Tuning a nanobody against the phosphocarrier protein HPr

The target, HPr from Vallitalea: MLMKSFIIRAETGLHARPATLFINKSKEFSSEIKVIKNKKEADGKKFLQVLSLGVLKDDLIYLKINGNDEKEAMSALEKLIINNFAV

The starting binder, a nanobody: QVQLVESGGGLVQAGGSLRLSCAASGNIYNILAMGWYRQTPGSQRELVATILRIGGGWAGNTNYVDSVKGRFTISGDNAKNTVYLQMSSLKPEDTAVYYCNLIKQDVDTDRLYEYWGQGTQVTVSS

Predicted starting complex, target first:
């Protein structure tokens, strides 16, 4: 199990294109992926749960990833977040 | 393909009100969310408001950027695939092109896709 924190810098927060990229990427991995904001937890593969967190620009989130491909999943999602969802 | 058509923009004096509409058409099955975003020249598109589609209706959670809370209201028409942004107490800093966004889930691939309208200009004069 891996856990890392991130600050979301996208002007949209985790909505619109950033949200679609995050969810679609998360679905590529078999690991369980959780997104945490203010102790509220969302399944990182479930769009409505993630959007319900209400993640805005400059918010702190945690990714908690557990599974056989957890390292690859964390690396891929970290790359999206650090690159500000530029693809 | 999905088409989004924004309407309701225009010129208004500070303190005034506008109501934006965004009508969705085309392949609009499995809509998950719609929202309003705005952009000024030289800046990135920023969040204004979002609304979730739950149980086939627009009764889901709403989110707003702090600068518009208490002034703007997003809503949806359950009988149409249309969302609205009611803007009140408008300020010159609300001047921007307002874009509608739609997120849907593809049934066959389970992937998410987003669509944008062409935008509608809102100009708030002092």
């Amino acid at each position: 199990m891996l856990m890392k924190s991130f600050i979301i810098r996208a002007e949209t927060g985790l909505h619109a294109r950033p949200a679609t990229l995050f969810i679609n990427k998360s679905k590529e991995f078999s690991s369980e992926i959780k997104v945490i904001k203010n102790k509220k937890e969302a399944d990182g593969k479930k769009f409505l749960q993630v959007l319900s967190l209400g993640v805005l620009k400059d918010d702190l989130i945690y990714l908690k990833i557990n599974g056989n491909d957890e390292k690859e999943a964390m690396s891929a999602l970290e790359k999206l977040i650090i690159n500000n969802f530029a693809v | 393909q999905v088409q989004l058509v924004e309407s309701g923009g225009g010129l208004v004096q500070a303190g005034g009100s506008l109501r934006l509409s965004c009508a969705a058409s085309g392949n609009i099955y499995n809509i998950l969310a719609m929202g309003w975003y705005r952009q000024t020249p030289g800046s990135q598109r920023e969040l204004v408001a979002t609304i979730l589609r739950i149980g086939g209706g627009w009764a889901g959670n709403t989110n707003y950027v702090d600068s518009v809370k208490g002034r703007f209201t997003i809503s949806g028409d359950n009988a149409k695939n249309t969302v609205y942004l009611q803007m009140s107490s408008l300020k010159p800093e609300d001047t921007a092109v307002y874009y509608c966004n739609l997120i849907k889930q593809d049934v066959d691939t389970d992937r998410l896709y987003e669509y944008w309208g062409q935008g509608t200009q809102v100009t708030v004069s002092s």

The site spans HPr's helical residues from Arg17 to Lys27 and from Phe47 to Ser52, plus loop residues including Thr12, His15 and Ala16. The binder's framework covers that loop, CDR1 and CDR2 meet the Phe47 helix, and CDR3 runs from Ala16 to Lys27. Numbering is sequential along each chain, not an antibody scheme.

All structures and outcomes here are computed, and none is measured. Every mutation is in the binder, and each mutant is built on and compared with the baseline, the best design so far.

Binder Leu32 rests on target Phe47, Ile103 on target Ala16, Thr20 and Phe47, and Asp110 forms a salt bridge with target Lys27. Could L32H, I103E and D110E boost binding?

Prediction: No, they likely reduce it sharply. No reliable complex emerges. Burying a charge at 103 may be costly, though any of the three could be responsible.

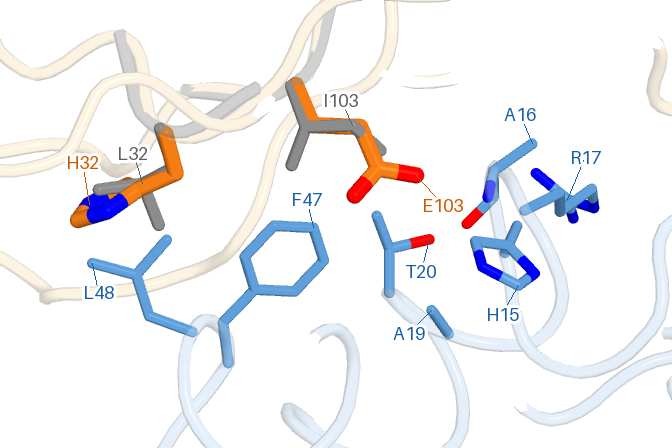
I103E and L32H overlaid on the baseline pose near target Ala16, Thr20 and Phe47, with old side chains gray, new ones orange and target residues blue. Throughout, dashed lines are the polar contacts of just the one model drawn; the text follows the consensus of the predictions, so the two can differ.

Binder Asn101, in CDR3, only grazes target Ala16. What is the verdict on N101I?

Prediction: Highly detrimental. The mutant has no dependable docking. So light a contact hardly explains this; perhaps asparagine supports the shape of CDR3.

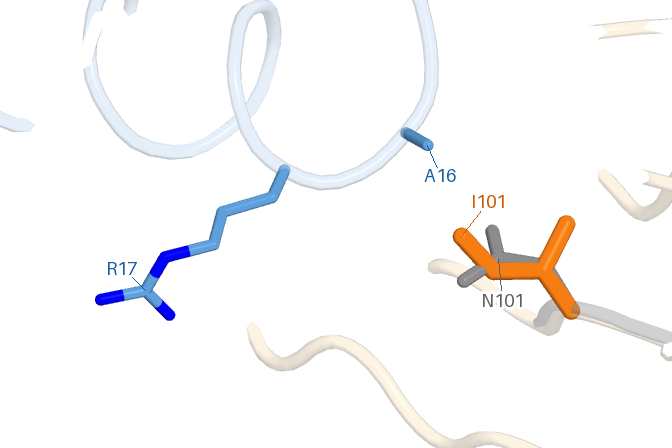
N101I overlaid on the baseline pose near target Ala16 and Arg17.

Binder Ile103 lies against target Ala16, Thr20 and Phe47. Is I103L positive, negative or null for affinity?

Prediction: Positive, most likely. Leucine keeps target Ala16 and trades the other two for Leu51. Binder Leu47 gains a backbone hydrogen bond to target Glu11 and touches Leu56, while binder Tyr37 and Asn63 lose hydrogen bonds. Moving the side chain's branch point may let the whole interface settle differently. I103L joins the baseline.

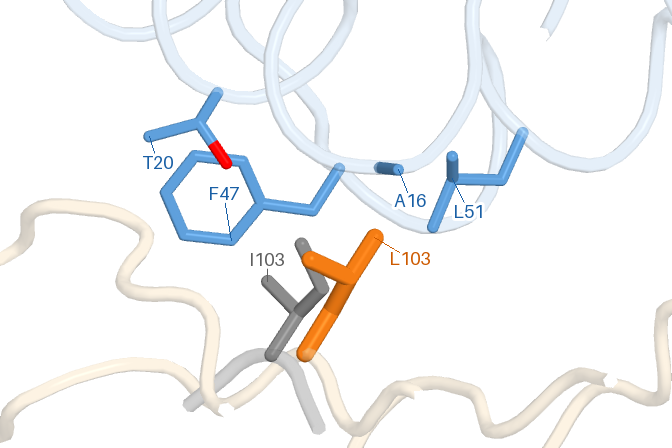
I103L with target Ala16, Thr20, Phe47 and Leu51.

Binder Thr50 sits against target His15, and Asn101 now against target Ala16. Could T50I with N101D strengthen binding?

Prediction: No, the pair likely weakens it greatly. No convincing pose is found. Aspartate nearly matches asparagine in shape, so its charge is a suspect, but so is the bulkier Ile50.

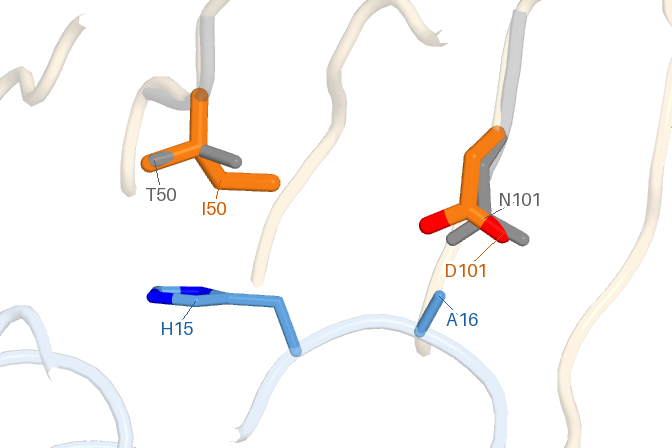
T50I and N101D overlaid on the baseline pose near target His15 and Ala16.

Binder Leu52, in CDR2, touches target Leu48, Leu51 and Ser52. What is the verdict on L52I?

Prediction: Detrimental. Isoleucine keeps target Leu51 and Ser52 but leaves Leu48. The two side chains are equally large and similarly hydrophobic, so branching next to the backbone probably fits this helix less well.

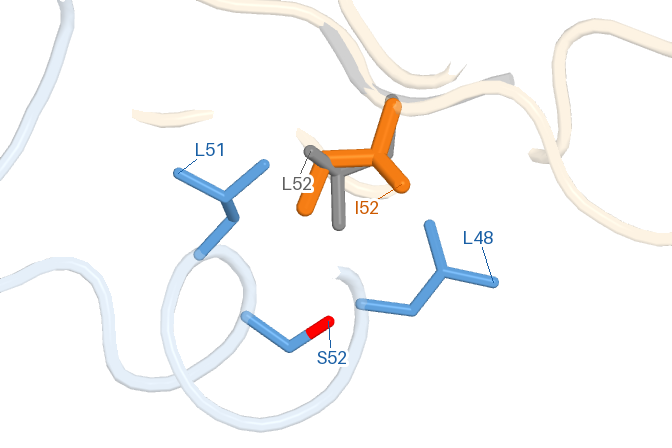
L52I with target Leu48, Leu51 and Ser52.

Binder Leu32 contacts target Phe47 and Leu48, and Gln105 also leans on that Phe47. How do L32G and Q105E rate for affinity?

Prediction: Positive, most likely. Gly32 barely reaches the target, while Glu105 stays on target Phe47 and adds a salt bridge to Lys27. Binder Leu112 also picks up target Ile23. The charge pair could explain the gain, as could the room freed at 32. Both mutations are carried forward.

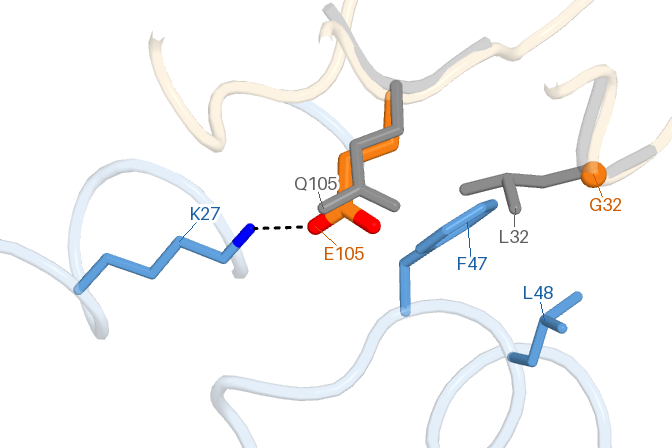
L32G and Q105E with target Lys27, Phe47 and Leu48.

Binder Asp110 holds target Lys27 by a salt bridge and a backbone hydrogen bond. Binder Leu112 covers target Thr20, Ile23 and Phe47, with its backbone bonded to Asn24. Could D110T and L112V improve binding?

Prediction: Yes, they likely do. Thr110 replaces the salt bridge with a hydrogen bond and keeps the backbone bond, while Val112 retains leucine's partners. Binder Leu103 now reaches target Phe47, although Thr50 eases off target His15. With Glu105 already pairing with the lysine, a second acid may be unnecessary. Both enter the baseline.

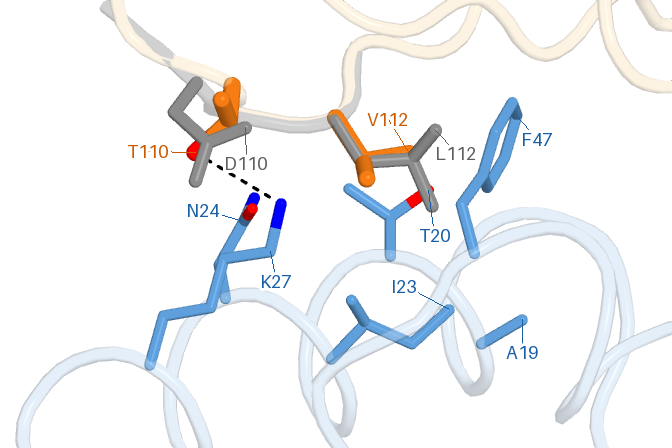
L112V and D110T with target Thr20, Ile23, Asn24, Lys27 and Phe47.

Binder Glu105 pairs with target Lys27 and touches Phe47, while Glu114 pairs with target Arg17 and bonds to its backbone. What is the verdict on E105W with E114Y?

Prediction: Severely detrimental. The complex cannot be placed with confidence. Neither aromatic residue can form a salt bridge, and their bulk may also crowd the interface.

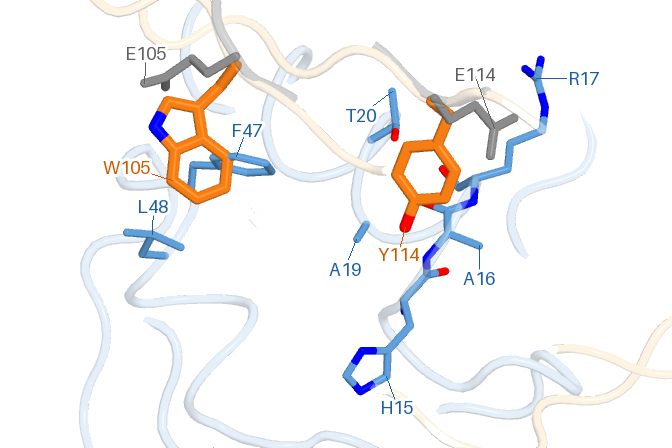
E114Y and E105W overlaid on the baseline pose near target Arg17, Thr20 and Phe47.

Binder Leu52 touches target Leu51 and Ser52, and Leu103 touches target Ala16, Phe47 and Leu51. Are L52R and L103S positive, negative or null?

Prediction: Strongly negative, most likely. Arg52 reaches target Leu48 and hydrogen-bonds to Ser52, but Ser103 keeps only target Phe47. Both positions let go of target Leu51, and the new polar bond probably cannot repay that lost hydrophobic packing.

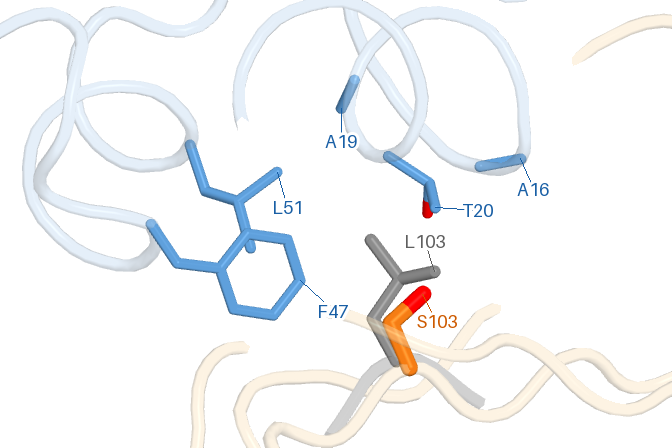
L103S with target Ala16, Phe47 and Leu51.

Binder Gly32 skims target Phe47 and Leu48, Thr50 skims target His15, and Lys104 skims target Phe47. Could G32V, T50S and K104V tighten binding?

Prediction: No, they likely loosen it considerably. There is no trustworthy pose, and such faint original contacts do not reveal why.

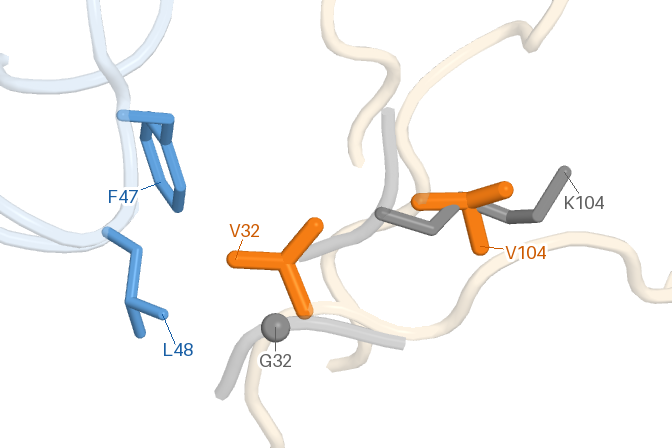
G32V and K104V with target Phe47 and Leu48.

Binder Gly32 lies near target Phe47 and Leu48, and Leu52 rests on target Leu51 and Ser52. What is the verdict on G32Y with L52T?

Prediction: Very detrimental. Tyr32 packs against target Phe47, and Thr52 meets target Leu48 and Leu51. However, binder Glu105 leaves target Phe47 and Thr110 loses a hydrogen bond to target Lys27. The tyrosine may displace CDR3, and threonine branches next to the backbone, as isoleucine does.

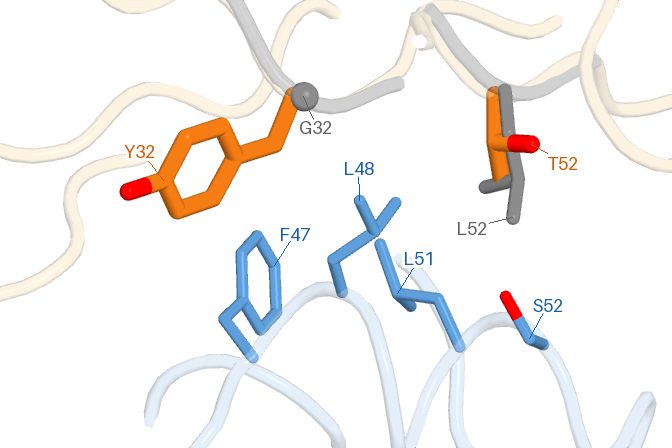
L52T and G32Y with target Phe47, Leu48, Leu51 and Ser52.

Binder Leu103 contacts target Ala16, Phe47 and Leu51, and Val112 contacts target Thr20, Ile23, Asn24 and Phe47. How do L103F and V112L rate for affinity?

Prediction: Heavily negative, most likely. Phe103 keeps target Leu51 but swaps Ala16 and Phe47 for Ala19. Binder Leu112 loses target Thr20, and Asn101 leaves target Ala16. Since earlier baselines accommodate Leu112, an oversized ring at 103 is the likelier cause.

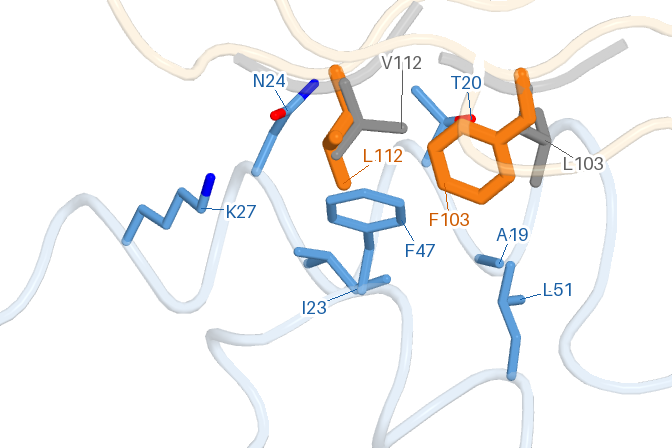
V112L and L103F with target Ala19, Thr20, Ile23, Phe47 and Leu51.

Binder Arg53 brushes target Leu48, Arg111 lies on target Asn24, and Tyr113 brushes target Thr20. Could R53Q, R111K and Y113V boost binding?

Prediction: No, it likely stays level. Gln53 and Lys111 keep the old contacts, Val113 makes no lasting one, and binder Thr110 drops a hydrogen bond to target Lys27. These side chains seem peripheral. The baseline is unchanged.

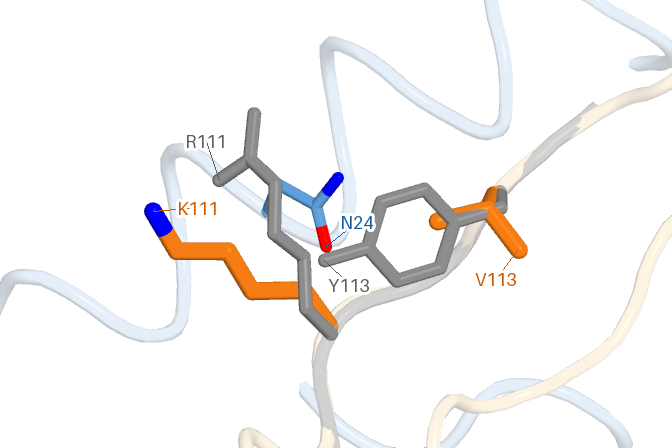
R111K and Y113V with target Asn24.

Binder Leu103 touches target Ala16, Phe47 and Leu51, Val107 has no stable partner, and Glu114 holds target Arg17 by a salt bridge and a hydrogen bond. What is the verdict on L103V, V107P and E114Q?

Prediction: Beneficial. Val103 touches only target Leu51, and Pro107 stays clear of the target. Gln114 gives up both polar bonds but lies across target Ala16, Arg17 and Thr20. That broader packing may help, or proline may stiffen the loop; their shares cannot be separated. All three are kept.

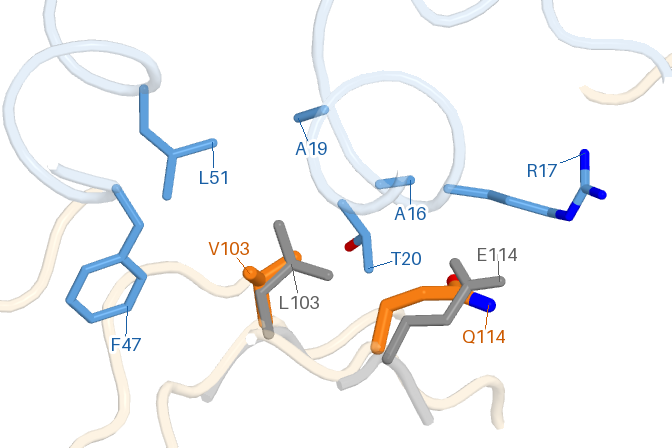
L103V and E114Q with target Ala16, Arg17, Thr20 and Leu51.

Binder Arg53 grazes target Leu48, and Val103 sits on target Leu51. Are R53Y and V103R positive, negative or null?

Prediction: Steeply negative, most likely. No reliable pose results. A long, charged side chain probably suits the hydrophobic spot at 103 poorly, though Tyr53 may contribute.

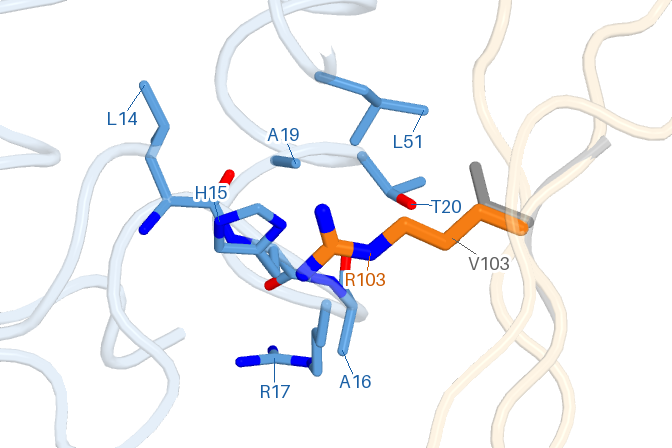
V103R overlaid on the baseline pose near target Ala16, Thr20 and Leu51.

Binder Leu52 meets target Leu51 and Ser52, while Arg53 just reaches target Leu48. Could L52F with R53Y raise affinity?

Prediction: No, the pair likely lowers it substantially. The docking is uncertain. Two neighboring rings may crowd the helix, and because both mutants containing Tyr53 fare badly, Phe52 cannot be singled out.

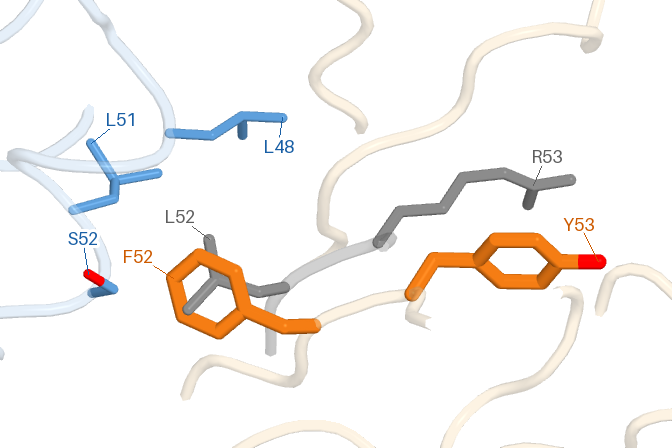
L52F and R53Y with target Leu48, Leu51 and Ser52.

Binder Asn101 touches target Ala16, Lys104 skims target Phe47, and Thr110 hydrogen-bonds to target Lys27. What is the verdict on N101V, K104I and T110D?

Prediction: Highly detrimental. No credible complex forms. Asp110 is tolerated in earlier baselines, so suspicion falls on the other two, especially N101V, which resembles N101I.

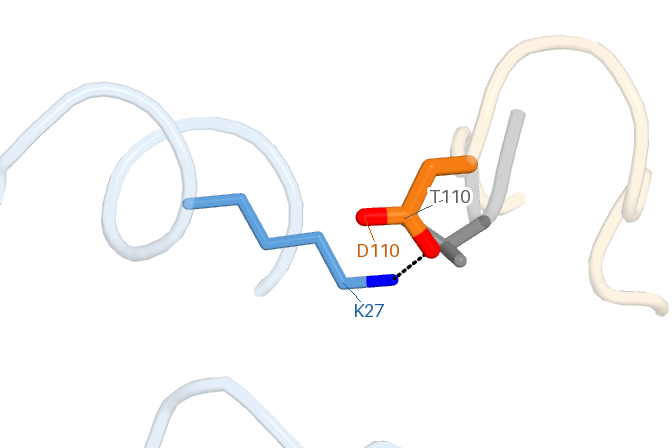
T110D with target Lys27.

Binder Tyr113 makes glancing contact with target Thr20. How does Y113W rate for affinity?

Prediction: Null, most likely. Tryptophan touches target Thr20 just as lightly, suggesting that the larger ring adds little to the interface. It is not carried forward.

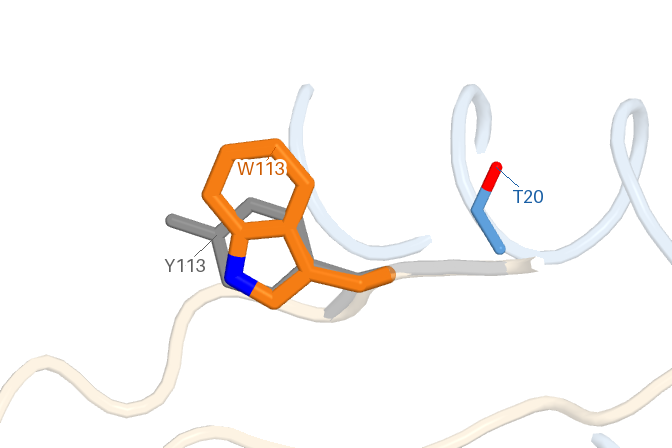
Y113W with target Thr20.

The best design overall carries L32G, L103V, Q105E, V107P, D110T, L112V and E114Q. It is predicted to bind far better than the starting nanobody, with a confidently modelled interface.

Its sequence: QVQLVESGGGLVQAGGSLRLSCAASGNIYNIGAMGWYRQTPGSQRELVATILRIGGGWAGNTNYVDSVKGRFTISGDNAKNTVYLQMSSLKPEDTAVYYCNLVKEDPDTTRVYQYWGQGTQVTVSS

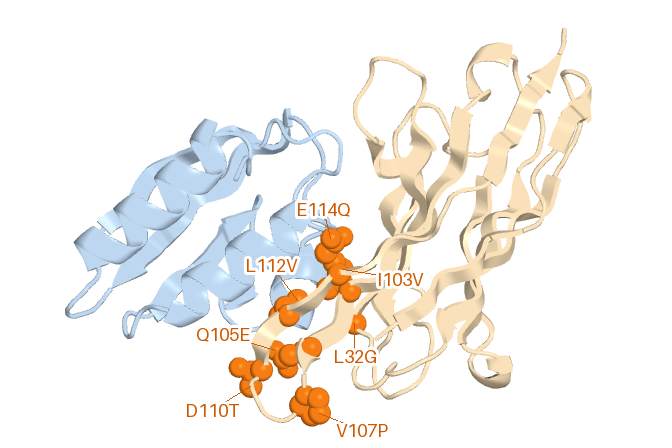
The final complex, with the target pale blue, the binder pale orange and side chains that differ from the start as orange spheres.

Against this target, the predictions favor modest aliphatic side chains on the hydrophobic patch: binder leucine at 52 and valine or leucine at 103 against target Leu51, and valine at 112 against target Thr20, Ile23 and Phe47. At the polar rim, they favor binder Glu105 and Thr110 around target Lys27, and Gln114 beside target Arg17. Binder Gly32 and Pro107 accompany gains, although, like most of these choices, they are never tested alone. Binder Tyr37, Leu47 and Trp116, never mutated, cover the target loop around Thr12, His15 and Ala16.

The predictions also favor keeping binder Asn101 and Leu52, as every mutant that replaces either does worse. They argue, less directly, against charged, polar or aromatic residues at 103 and against rebuilding bulk at 32. Binder positions 111 and 113 appear tolerant, with little predicted affinity to gain from the changes tried there.